# Substitutions in a minibinder against carboxy-S-adenosyl-L-methionine synthase

The target was a bacterial carboxy-S-adenosyl-L-methionine synthase.

Target sequence: MKPPPTSPKDTIFQQPTRAEDFEFNDRVVEVFDDMLDRSIPFYKEVVVSTARLLTTHLDYDDTIVDLGCATGSTLLELARLLPDRGLRFIGIDNSAPMLHKARLKAELYSKQDSIRFELADITATPHLAVGAFLLHYTLQFIRPIRREQFIRSLYDGLRPGGVLILSEKIILHDKRLNREYIDIYYQFKKSRGYSELEIAKKREALENVLIPFSIEENTALLRQAGFTAVAPFFQWFNFASLIAVKPE

Starting minibinder: MKDFGEIEEEIVELLEKALVNGDEEAKNEILEILIKAGFDEEEAVIILFRAFFQLIDKIKSKKQKEEVLDKFVALAEAIREEIAEFQRKQ

Computed backbone of the complex, before any changes:
Amino acid sequence: MKPPPTSPKDTIFQQPTRAEDFEFNDRVVEVFDDMLDRSIPFYKEVVVSTARLLTTHLDYDDTIVDLGCATGSTLLELARLLPDRGLRFIGIDNSAPMLHKARLKAELYSKQDSIRFELADITATPHLAVGAFLLHYTLQFIRPIRREQFIRSLYDGLRPGGVLILSEKIILHDKRLNREYIDIYYQFKKSRGYSELEIAKKREALENVLIPFSIEENTALLRQAGFTAVAPFFQWFNFASLIAVKPE
Amino acid sequence: MKDFGEIEEEIVELLEKALVNGDEEAKNEILEILIKAGFDEEEAVIILFRAFFQLIDKIKSKKQKEEVLDKFVALAEAIREEIAEFQRKQ
């Protein structure tokens, strides 16, 4: 399928049709989702479990906000799993290219009427009366000194009885168990490195861009913000998901 | 120190060098940056795709997009595996 030519020169530099744009975008998103899924154990099971928890905590017509939504795969799956509840889904990400792909994907699956995507900094966006916030592998990109203020802003943005779902890679305090959990994860992956990236073996001083917390530290962070019911609902070695409930 | 957005922009430039201009050294520079910043494999996949989406949106030809995508997938898989192995040895 091709767009109709608008001038003689359009036939020389053929532009993709709308269908060709959707096909390429869907393939790119599929590759991303597949590669990420192979990097995050049981990602789909966590999303299904999240949907199950939300059925008991959400009110009709609630808003669900995914903070750091990337290409929108979590929200698209939640919209599929939670039909006929009047829910509004909002995905927020500061990457315009990610959101462009997310919007095309939502249109492809006929979810563009229930899911909106907003280009914004998730730490600077105000919220009011939200039913649920999702932080799936997003908090680790926020400097620890800023995490308390960020989580407090989300707590304030929740309606009473609203929830925060937090999924993160975690660290253990016990060095032996921490090493063992890491080793089990790599055993799970089995595929091993290509030596064509020889520089990868040379270690240099690390910059502290990404800093993981333990389950205990994430729990304390949530409780300090005012959440009174905080619990893990999933853990697979060094990966964990928590629910936090704002009091009624 | 560099933040996530500064690293992403640096990777966009290196991805163009590697995938469009055939600069093999740029591939190693990407890996070095990610290891130096302490990225694990899922974080690396995220930032690589964020940078790739910036790059691919500049390309108008579907044929060029397909060629660049194929090269990118191979590179991203190689980087992911090297980071996973590096983190395991820590």

All structures and binding changes described here were predicted by computation, and none was observed experimentally.

## p.Leu69Phe

The substitution p.Leu69Phe, in the binder's fourth helix, was predicted to improve binding greatly. Leucine had rested against target Phe24 and Val28. Phenylalanine kept these contacts and also reached Arg27 and Val31, so its broad ring probably covered this largely nonpolar patch more completely. The variant became the running best.

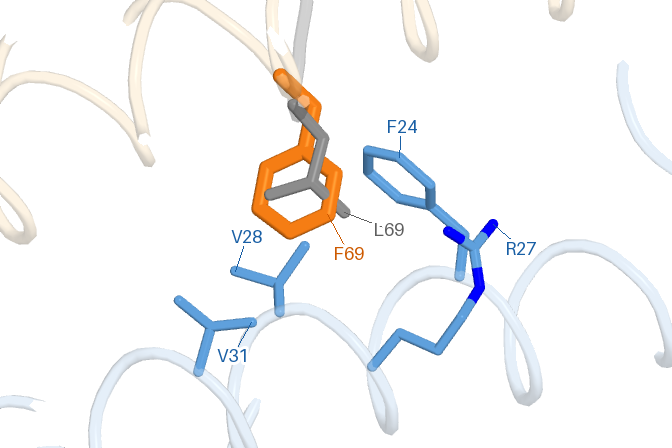
Position 69 in p.Leu69Phe is shown with target Phe24, Arg27, Val28 and Val31, with the old side chain gray, the new one orange and target residues blue. Here and below, any dashes link polar atoms that lie close in one sampled model; the discussion ignores those that don't recur across predictions.

## p.Asp57Ser/p.Phe86Tyr

The variant p.Asp57Ser/p.Phe86Tyr scored far below the running best and was discarded. Binder Asp57, in the third helix, had formed a salt bridge with target Lys101, while binder Phe86, in the fourth, had touched target Ala205. Serine lacks the charge for that bridge, a plausible cost, but the variant could not be placed reliably on the target, and neither substitution could be blamed alone.

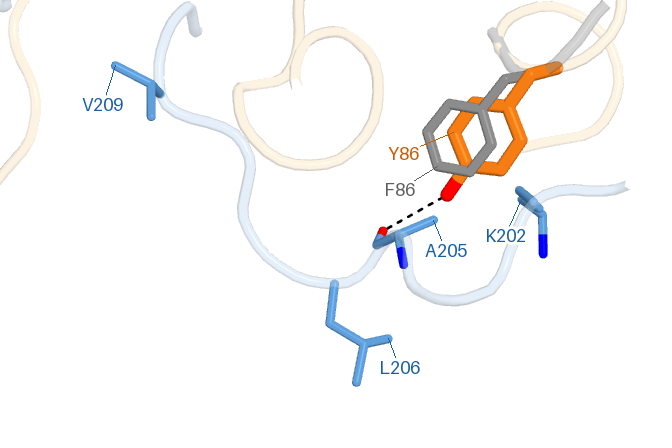
The p.Phe86Tyr site is shown with target Lys202, Ala205, Leu206 and Val209.

## p.Gln54Arg

In the third helix, p.Gln54Arg was predicted to impair binding severely and was not kept. Glutamine and arginine both lay against target Pro97. Elsewhere, binder Asn28 lost its hydrogen bond to the backbone of target Ala200, and binder Arg80 lost contact with target Met35. The longer, charged side chain gained no partner, but the local contacts did not explain so large a decline.

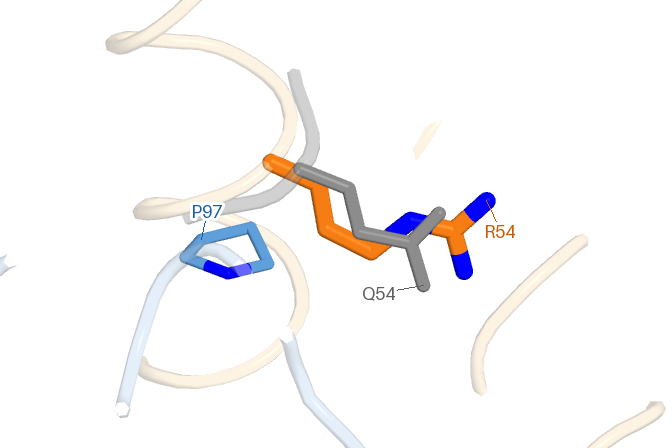
The p.Gln54Arg substitution is shown beside target Pro97.

## p.Ile46Val/p.Asp57Ser

Combining two third-helix substitutions as p.Ile46Val/p.Asp57Ser gave a much poorer predicted binder, which was dropped. Binder Ile46 had contacted target Phe32, Leu36 and Phe141, whereas valine, one carbon smaller, missed Leu36. Serine at 57 gave up the bridge to target Lys101 and found no lasting replacement. Both variants containing Ser57 had now fared badly, suggesting that the bridge mattered, although each carried a second change.

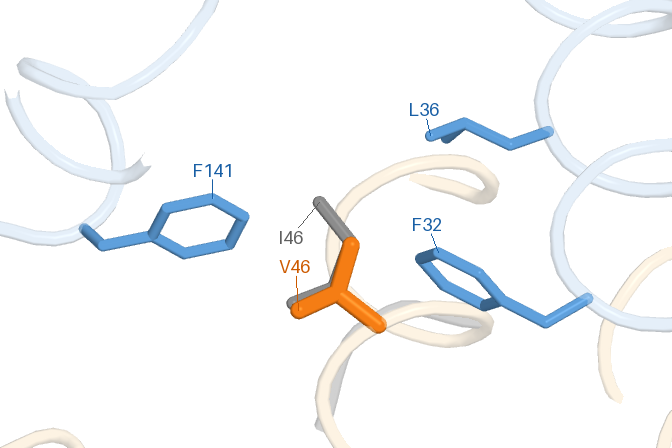
The p.Ile46Val substitution is shown with target Phe32, Leu36 and Phe141.

## p.Leu31Phe/p.Ala76Pro

The variant p.Leu31Phe/p.Ala76Pro scored about level with the running best and did not replace it. At binder position 31, in the second helix, phenylalanine exchanged leucine's contact with target Arg203 for one with Ile199. At 76, in the fourth helix, proline touched target Met35 just as alanine had. Proline usually strains a helix, yet this pair showed no net penalty.

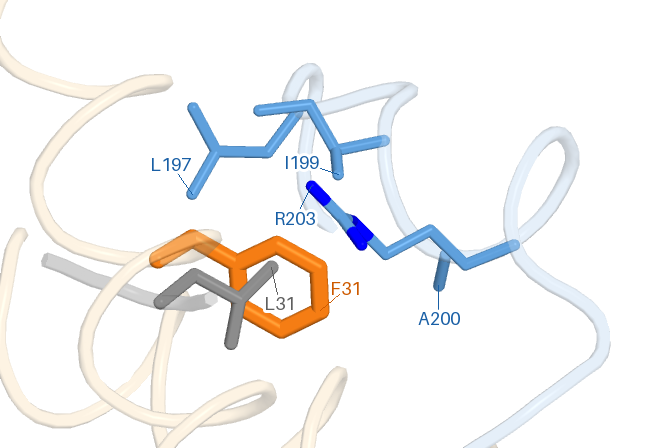
The p.Leu31Phe substitution is shown with target Leu197, Ile199, Ala200 and Arg203.

## p.Lys65Pro/p.Leu75Val

With p.Lys65Pro/p.Leu75Val, both in the fourth helix, the design scored far below the running best, which was retained. Binder Lys65 had formed a salt bridge with target Asp21 and leaned on Phe24, while binder Leu75 had only grazed target Leu197 and Ile199. No dependable arrangement of the new complex emerged. Proline removed the positive charge and may have distorted the helix, but valine could also have contributed.

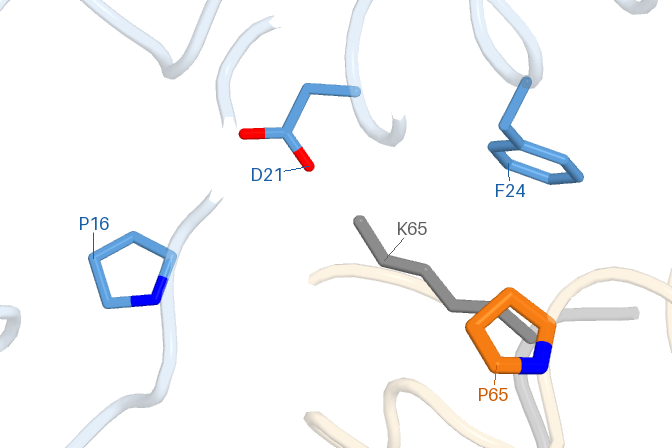
The p.Lys65Pro site is shown with target Pro16, Asp21 and Phe24.

## p.Glu24Met

The second-helix substitution p.Glu24Met made a much poorer predicted binder and was rejected. Binder Glu24 had made no persistent contact with the target, yet the methionine variant could not be positioned with confidence. The contacts offered no explanation, and a residue without a target partner was evidently not always free to change.

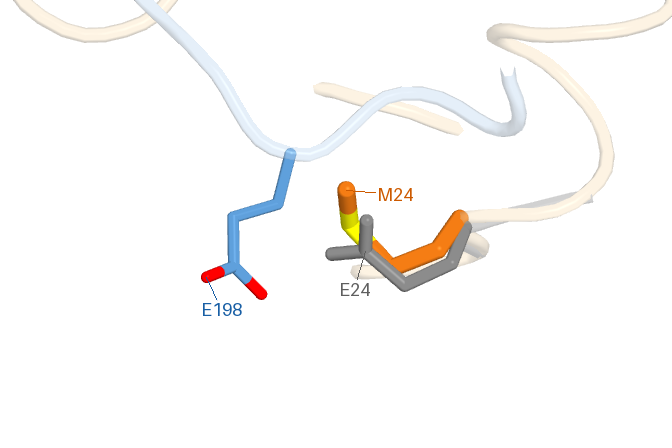
The p.Glu24Met variant is overlaid on the earlier design's pose, near target Glu198.

## p.Asn28Tyr/p.Ala78Val

The pair p.Asn28Tyr/p.Ala78Val was predicted to impair binding greatly and was set aside. In the binder's second helix, Asn28 had hydrogen-bonded to the backbone of target Ala200. In its fourth, Ala78 had sat against target Leu197 and Ile199. Both replacements were bulkier and might have crowded this target loop, but the variant's placement was too uncertain to show a clash.

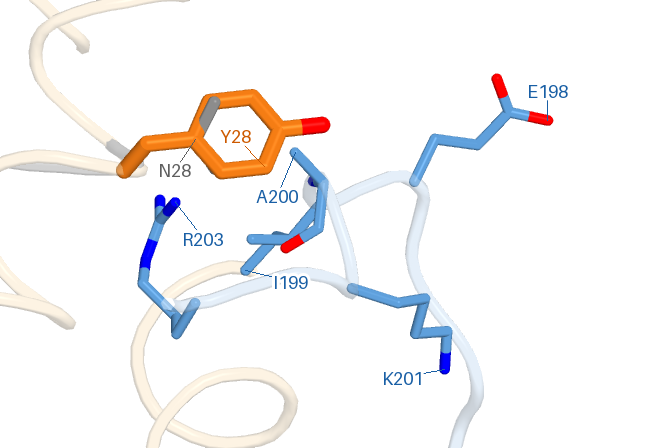
The p.Asn28Tyr variant is overlaid on the earlier design's pose, beside target Glu198, Ile199, Ala200, Lys201 and Arg203.

## p.Ile35Asn/p.Glu85Leu

The variant p.Ile35Asn/p.Glu85Leu scored far below the running best and was not carried forward. Binder Ile35, in the second helix, had contacted target Ala205, whereas asparagine merely brushed Arg203 and Leu206. In the fourth helix, binder Glu85 had hydrogen-bonded to target Tyr186. Leucine instead met target Ile199 and made a backbone hydrogen bond with Arg203. These new contacts apparently did not repay the losses, which included binder Ala78's contact with target Leu197.

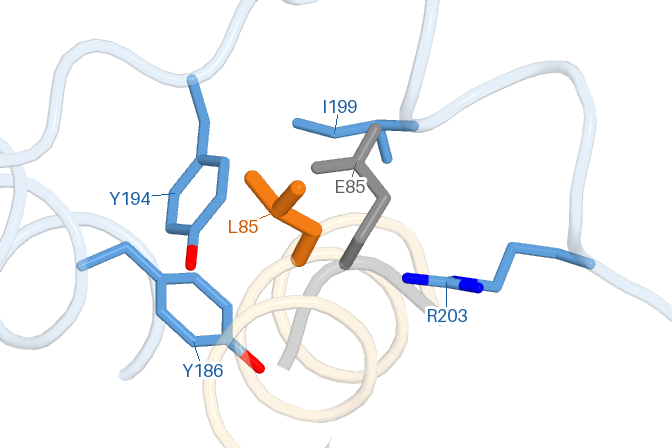
The p.Glu85Leu substitution is shown with target Tyr186, Tyr194, Ile199 and Arg203.

## p.Glu43Gln/p.Val45Ile

In the third helix, p.Glu43Gln/p.Val45Ile was predicted to improve binding, and the variant became the running best. Binder Gln43 retained glutamate's contacts with target Gln140 and Phe141, added a hydrogen bond to Gln140 and reached Leu210. A neutral amide can donate hydrogen bonds and is less costly to bury than a carboxylate, which may have suited this partly nonpolar site. Binder Ile45 touched the same target residues as valine: Phe32, Met35 and Leu36.

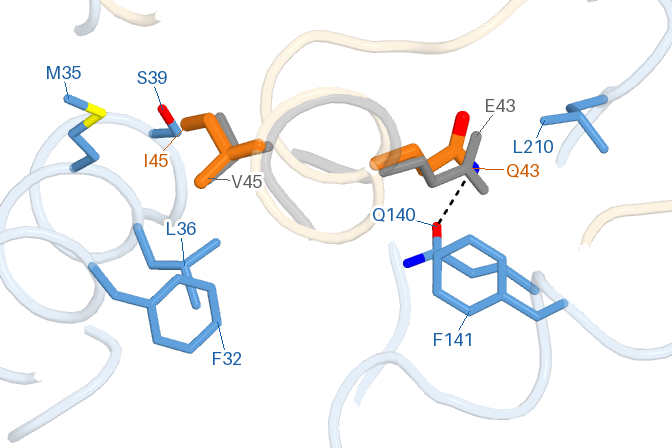
The p.Glu43Gln/p.Val45Ile substitutions are shown with target Phe32, Met35, Leu36, Gln140, Phe141 and Leu210.

## p.Lys60Leu/p.Phe86Asp

A much poorer predicted binder resulted from p.Lys60Leu/p.Phe86Asp, so the running best stood. Binder Lys60, in a loop, had skimmed target Gln14, Gln15 and Pro16, and leucine made no stable contact. Binder Asp86 formed a salt bridge with target Arg203, which phenylalanine had only brushed. However, the binder shifted on the target, and its Glu41 and Ile45 lost interactions with target Ser39 and Leu36, respectively. The rearrangement may have cost more than the new bridge supplied.

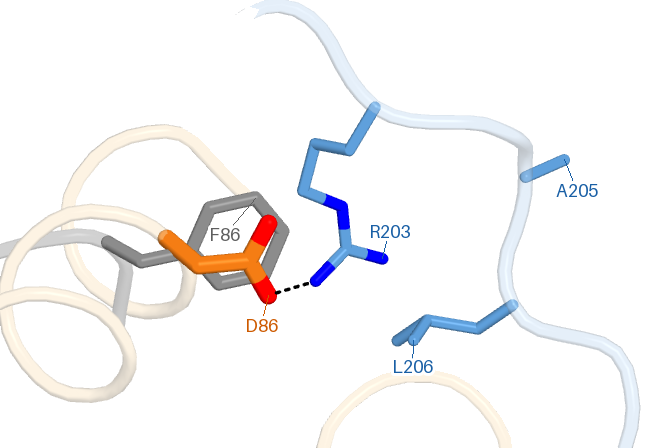
The p.Phe86Asp substitution is shown with target Arg203, Ala205 and Leu206.

## p.Glu41Thr/p.Lys65Arg

The variant p.Glu41Thr/p.Lys65Arg scored above the running best and replaced it. At the start of the binder's third helix, Thr41 gave up glutamate's hydrogen bond to target Ser39 and salt bridge with Lys189, but hydrogen-bonded to Tyr185. Binder Asp40 took over the bridge to target Lys189.

Binder Arg65 preserved lysine's interactions with target Asp21 and Phe24, adding contact with Pro16 and a hydrogen bond to the Glu20 backbone. Its guanidinium group offered more hydrogen-bond donors at the same charge, a plausible advantage, although neither substitution was tested alone.

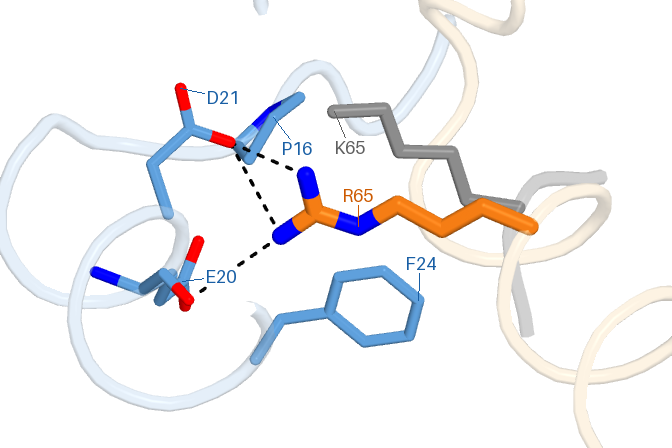
The p.Lys65Arg substitution is shown with target Pro16, Glu20, Asp21 and Phe24.

## p.Lys27Tyr/p.Phe86Tyr

Together, p.Lys27Tyr/p.Phe86Tyr were predicted to impair binding, and neither was kept. In the binder's second helix, Tyr27 rested on target Ile199, whereas lysine had grazed Leu197. Binder Tyr86 exchanged phenylalanine's nonpolar contact with target Leu206 for a hydrogen bond to the Glu204 backbone. Every variant replacing Phe86 with a more polar residue had scored lower, hinting at a nonpolar preference, though each included another substitution.

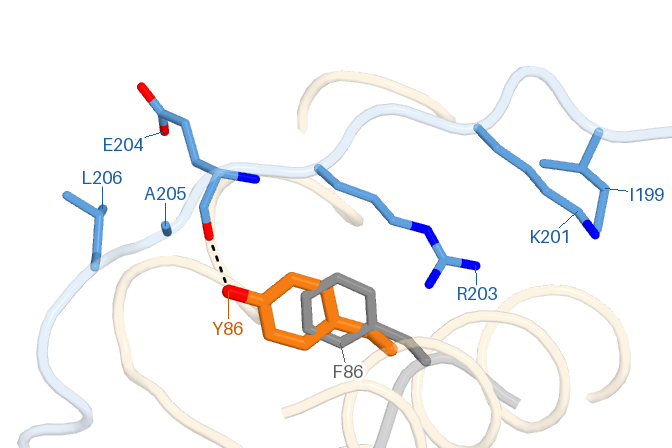
The p.Phe86Tyr substitution is shown with target Ile199, Arg203, Glu204, Ala205 and Leu206.

## p.Glu32Leu/p.Leu75Val

The variant p.Glu32Leu/p.Leu75Val was a poorer predicted binder and was discarded. Binder Glu32, in the second helix, had lacked a regular target partner, and leucine made only glancing contact with target Ala200 and Lys202. Shortening binder Leu75 to valine removed its contact with target Leu197. Both variants containing Val75 had declined, consistent with a need for leucine's reach or its greater helix propensity, without establishing either.

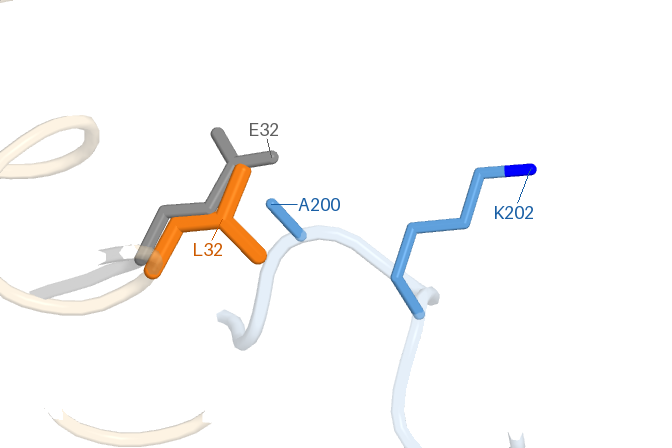
The p.Glu32Leu substitution is shown with target Ala200 and Lys202.

## p.Ile45Val

The reversion p.Ile45Val scored about the same as the running best, so isoleucine stayed. Both side chains contacted target Phe32 and Met35, and valine also touched Leu36. Either branched nonpolar residue seemed adequate. This suggested that Gln43 had supplied the earlier gain from p.Glu43Gln/p.Val45Ile, although the surrounding sequence had since changed.

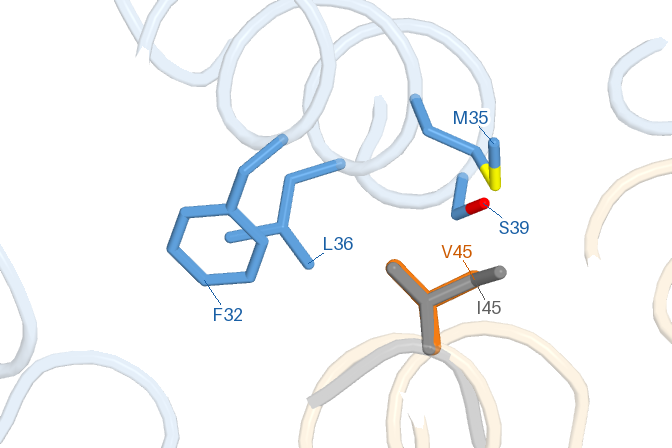
The p.Ile45Val substitution is shown with target Phe32, Met35, Leu36 and Ser39.

## p.Asn28Asp/p.Glu42Ile/p.Ile47Thr

The variant p.Asn28Asp/p.Glu42Ile/p.Ile47Thr was a better predicted binder and became the running best. In the binder's third helix, Ile42 lost glutamate's hydrogen bond to target Tyr185, but kept contact with Ile40 and reached Tyr137 and Phe239. A hydrocarbon side chain plausibly suited these nonpolar and aromatic neighbors better than a charged one.

The other substitutions loosened contacts. Binder Asp28 lost asparagine's hydrogen bond to the backbone of target Glu198, and binder Thr47 only skimmed target Phe141, on which isoleucine had rested. Ile42 was thus the likeliest source of the gain, though no variant isolated it.

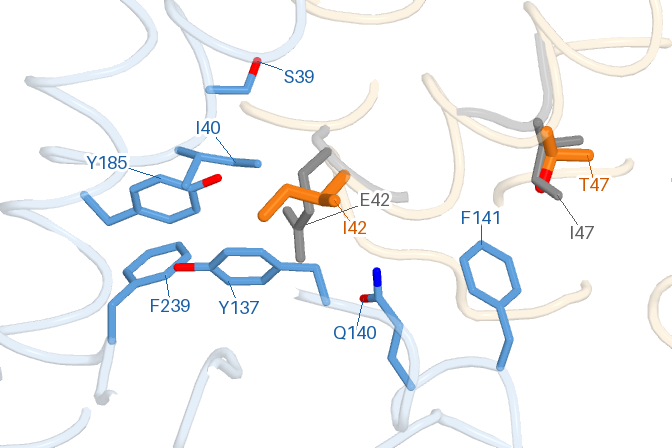
The p.Glu42Ile/p.Ile47Thr substitutions are shown with target Ile40, Tyr137, Gln140, Phe141, Tyr185 and Phe239.

## The resulting design

The best design overall carried p.Asn28Asp/p.Glu41Thr/p.Glu42Ile/p.Glu43Gln/p.Val45Ile/p.Ile47Thr/p.Lys65Arg/p.Leu69Phe. It scored far above the starting design, and its interface was predicted with confidence.

Final sequence: MKDFGEIEEEIVELLEKALVNGDEEAKDEILEILIKAGFDTIQAIITLFRAFFQLIDKIKSKKQREEVFDKFVALAEAIREEIAEFQRKQ

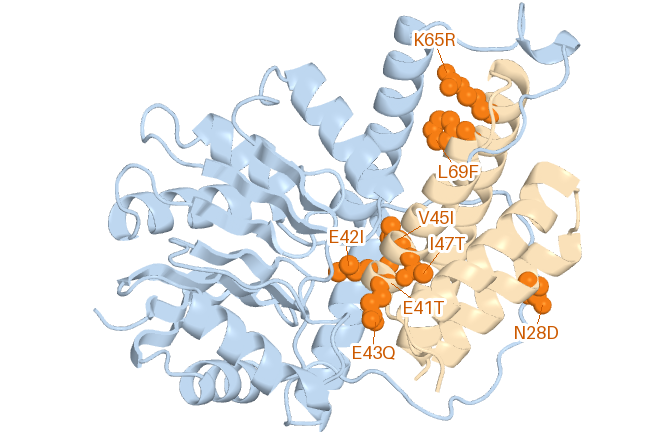
The whole final complex is shown with the target pale blue, the binder pale orange and the side chains that differ from the start as orange spheres.

## What the predictions favored for this target

The predictions favored nonpolar coverage of the target surface running from Phe24 to Leu36, supplied mainly by the binder's third and fourth helices. The clearest evidence was for phenylalanine at binder position 69, against target Phe24, Val28 and Val31. Binder Ile46, Phe49 and Phe53 extended this core, though the latter two were never varied, and position 45 accepted isoleucine or valine. Nearby, the favored designs had isoleucine at 42, against target Ile40, Tyr137 and Phe239, and a neutral amide at 43, beside target Gln140 and Phe141.

Around the core, the favored designs paired complementary charges: binder Arg65 with target Asp21, binder Asp57 with target Lys101, and the unvaried binder Arg50 with target Asp93. Binder Thr41 hydrogen-bonded to target Lys189, and binder Glu85 to target Tyr186. Nonpolar side chains at binder positions 35, 75, 78 and 86 met the target stretch from Leu197 to Leu206.

The predictions argued most directly against binder Arg54 and Met24, each tested alone. With less certainty, they disfavored serine at 57, proline at 65, valine at 46 or 75, added bulk at 28 and 78, leucine at 85, and more polar residues at 35 or 86. A new hydrogen bond or salt bridge did not ensure a predicted gain, and the successful variants generally kept the nonpolar core while extending its contacts.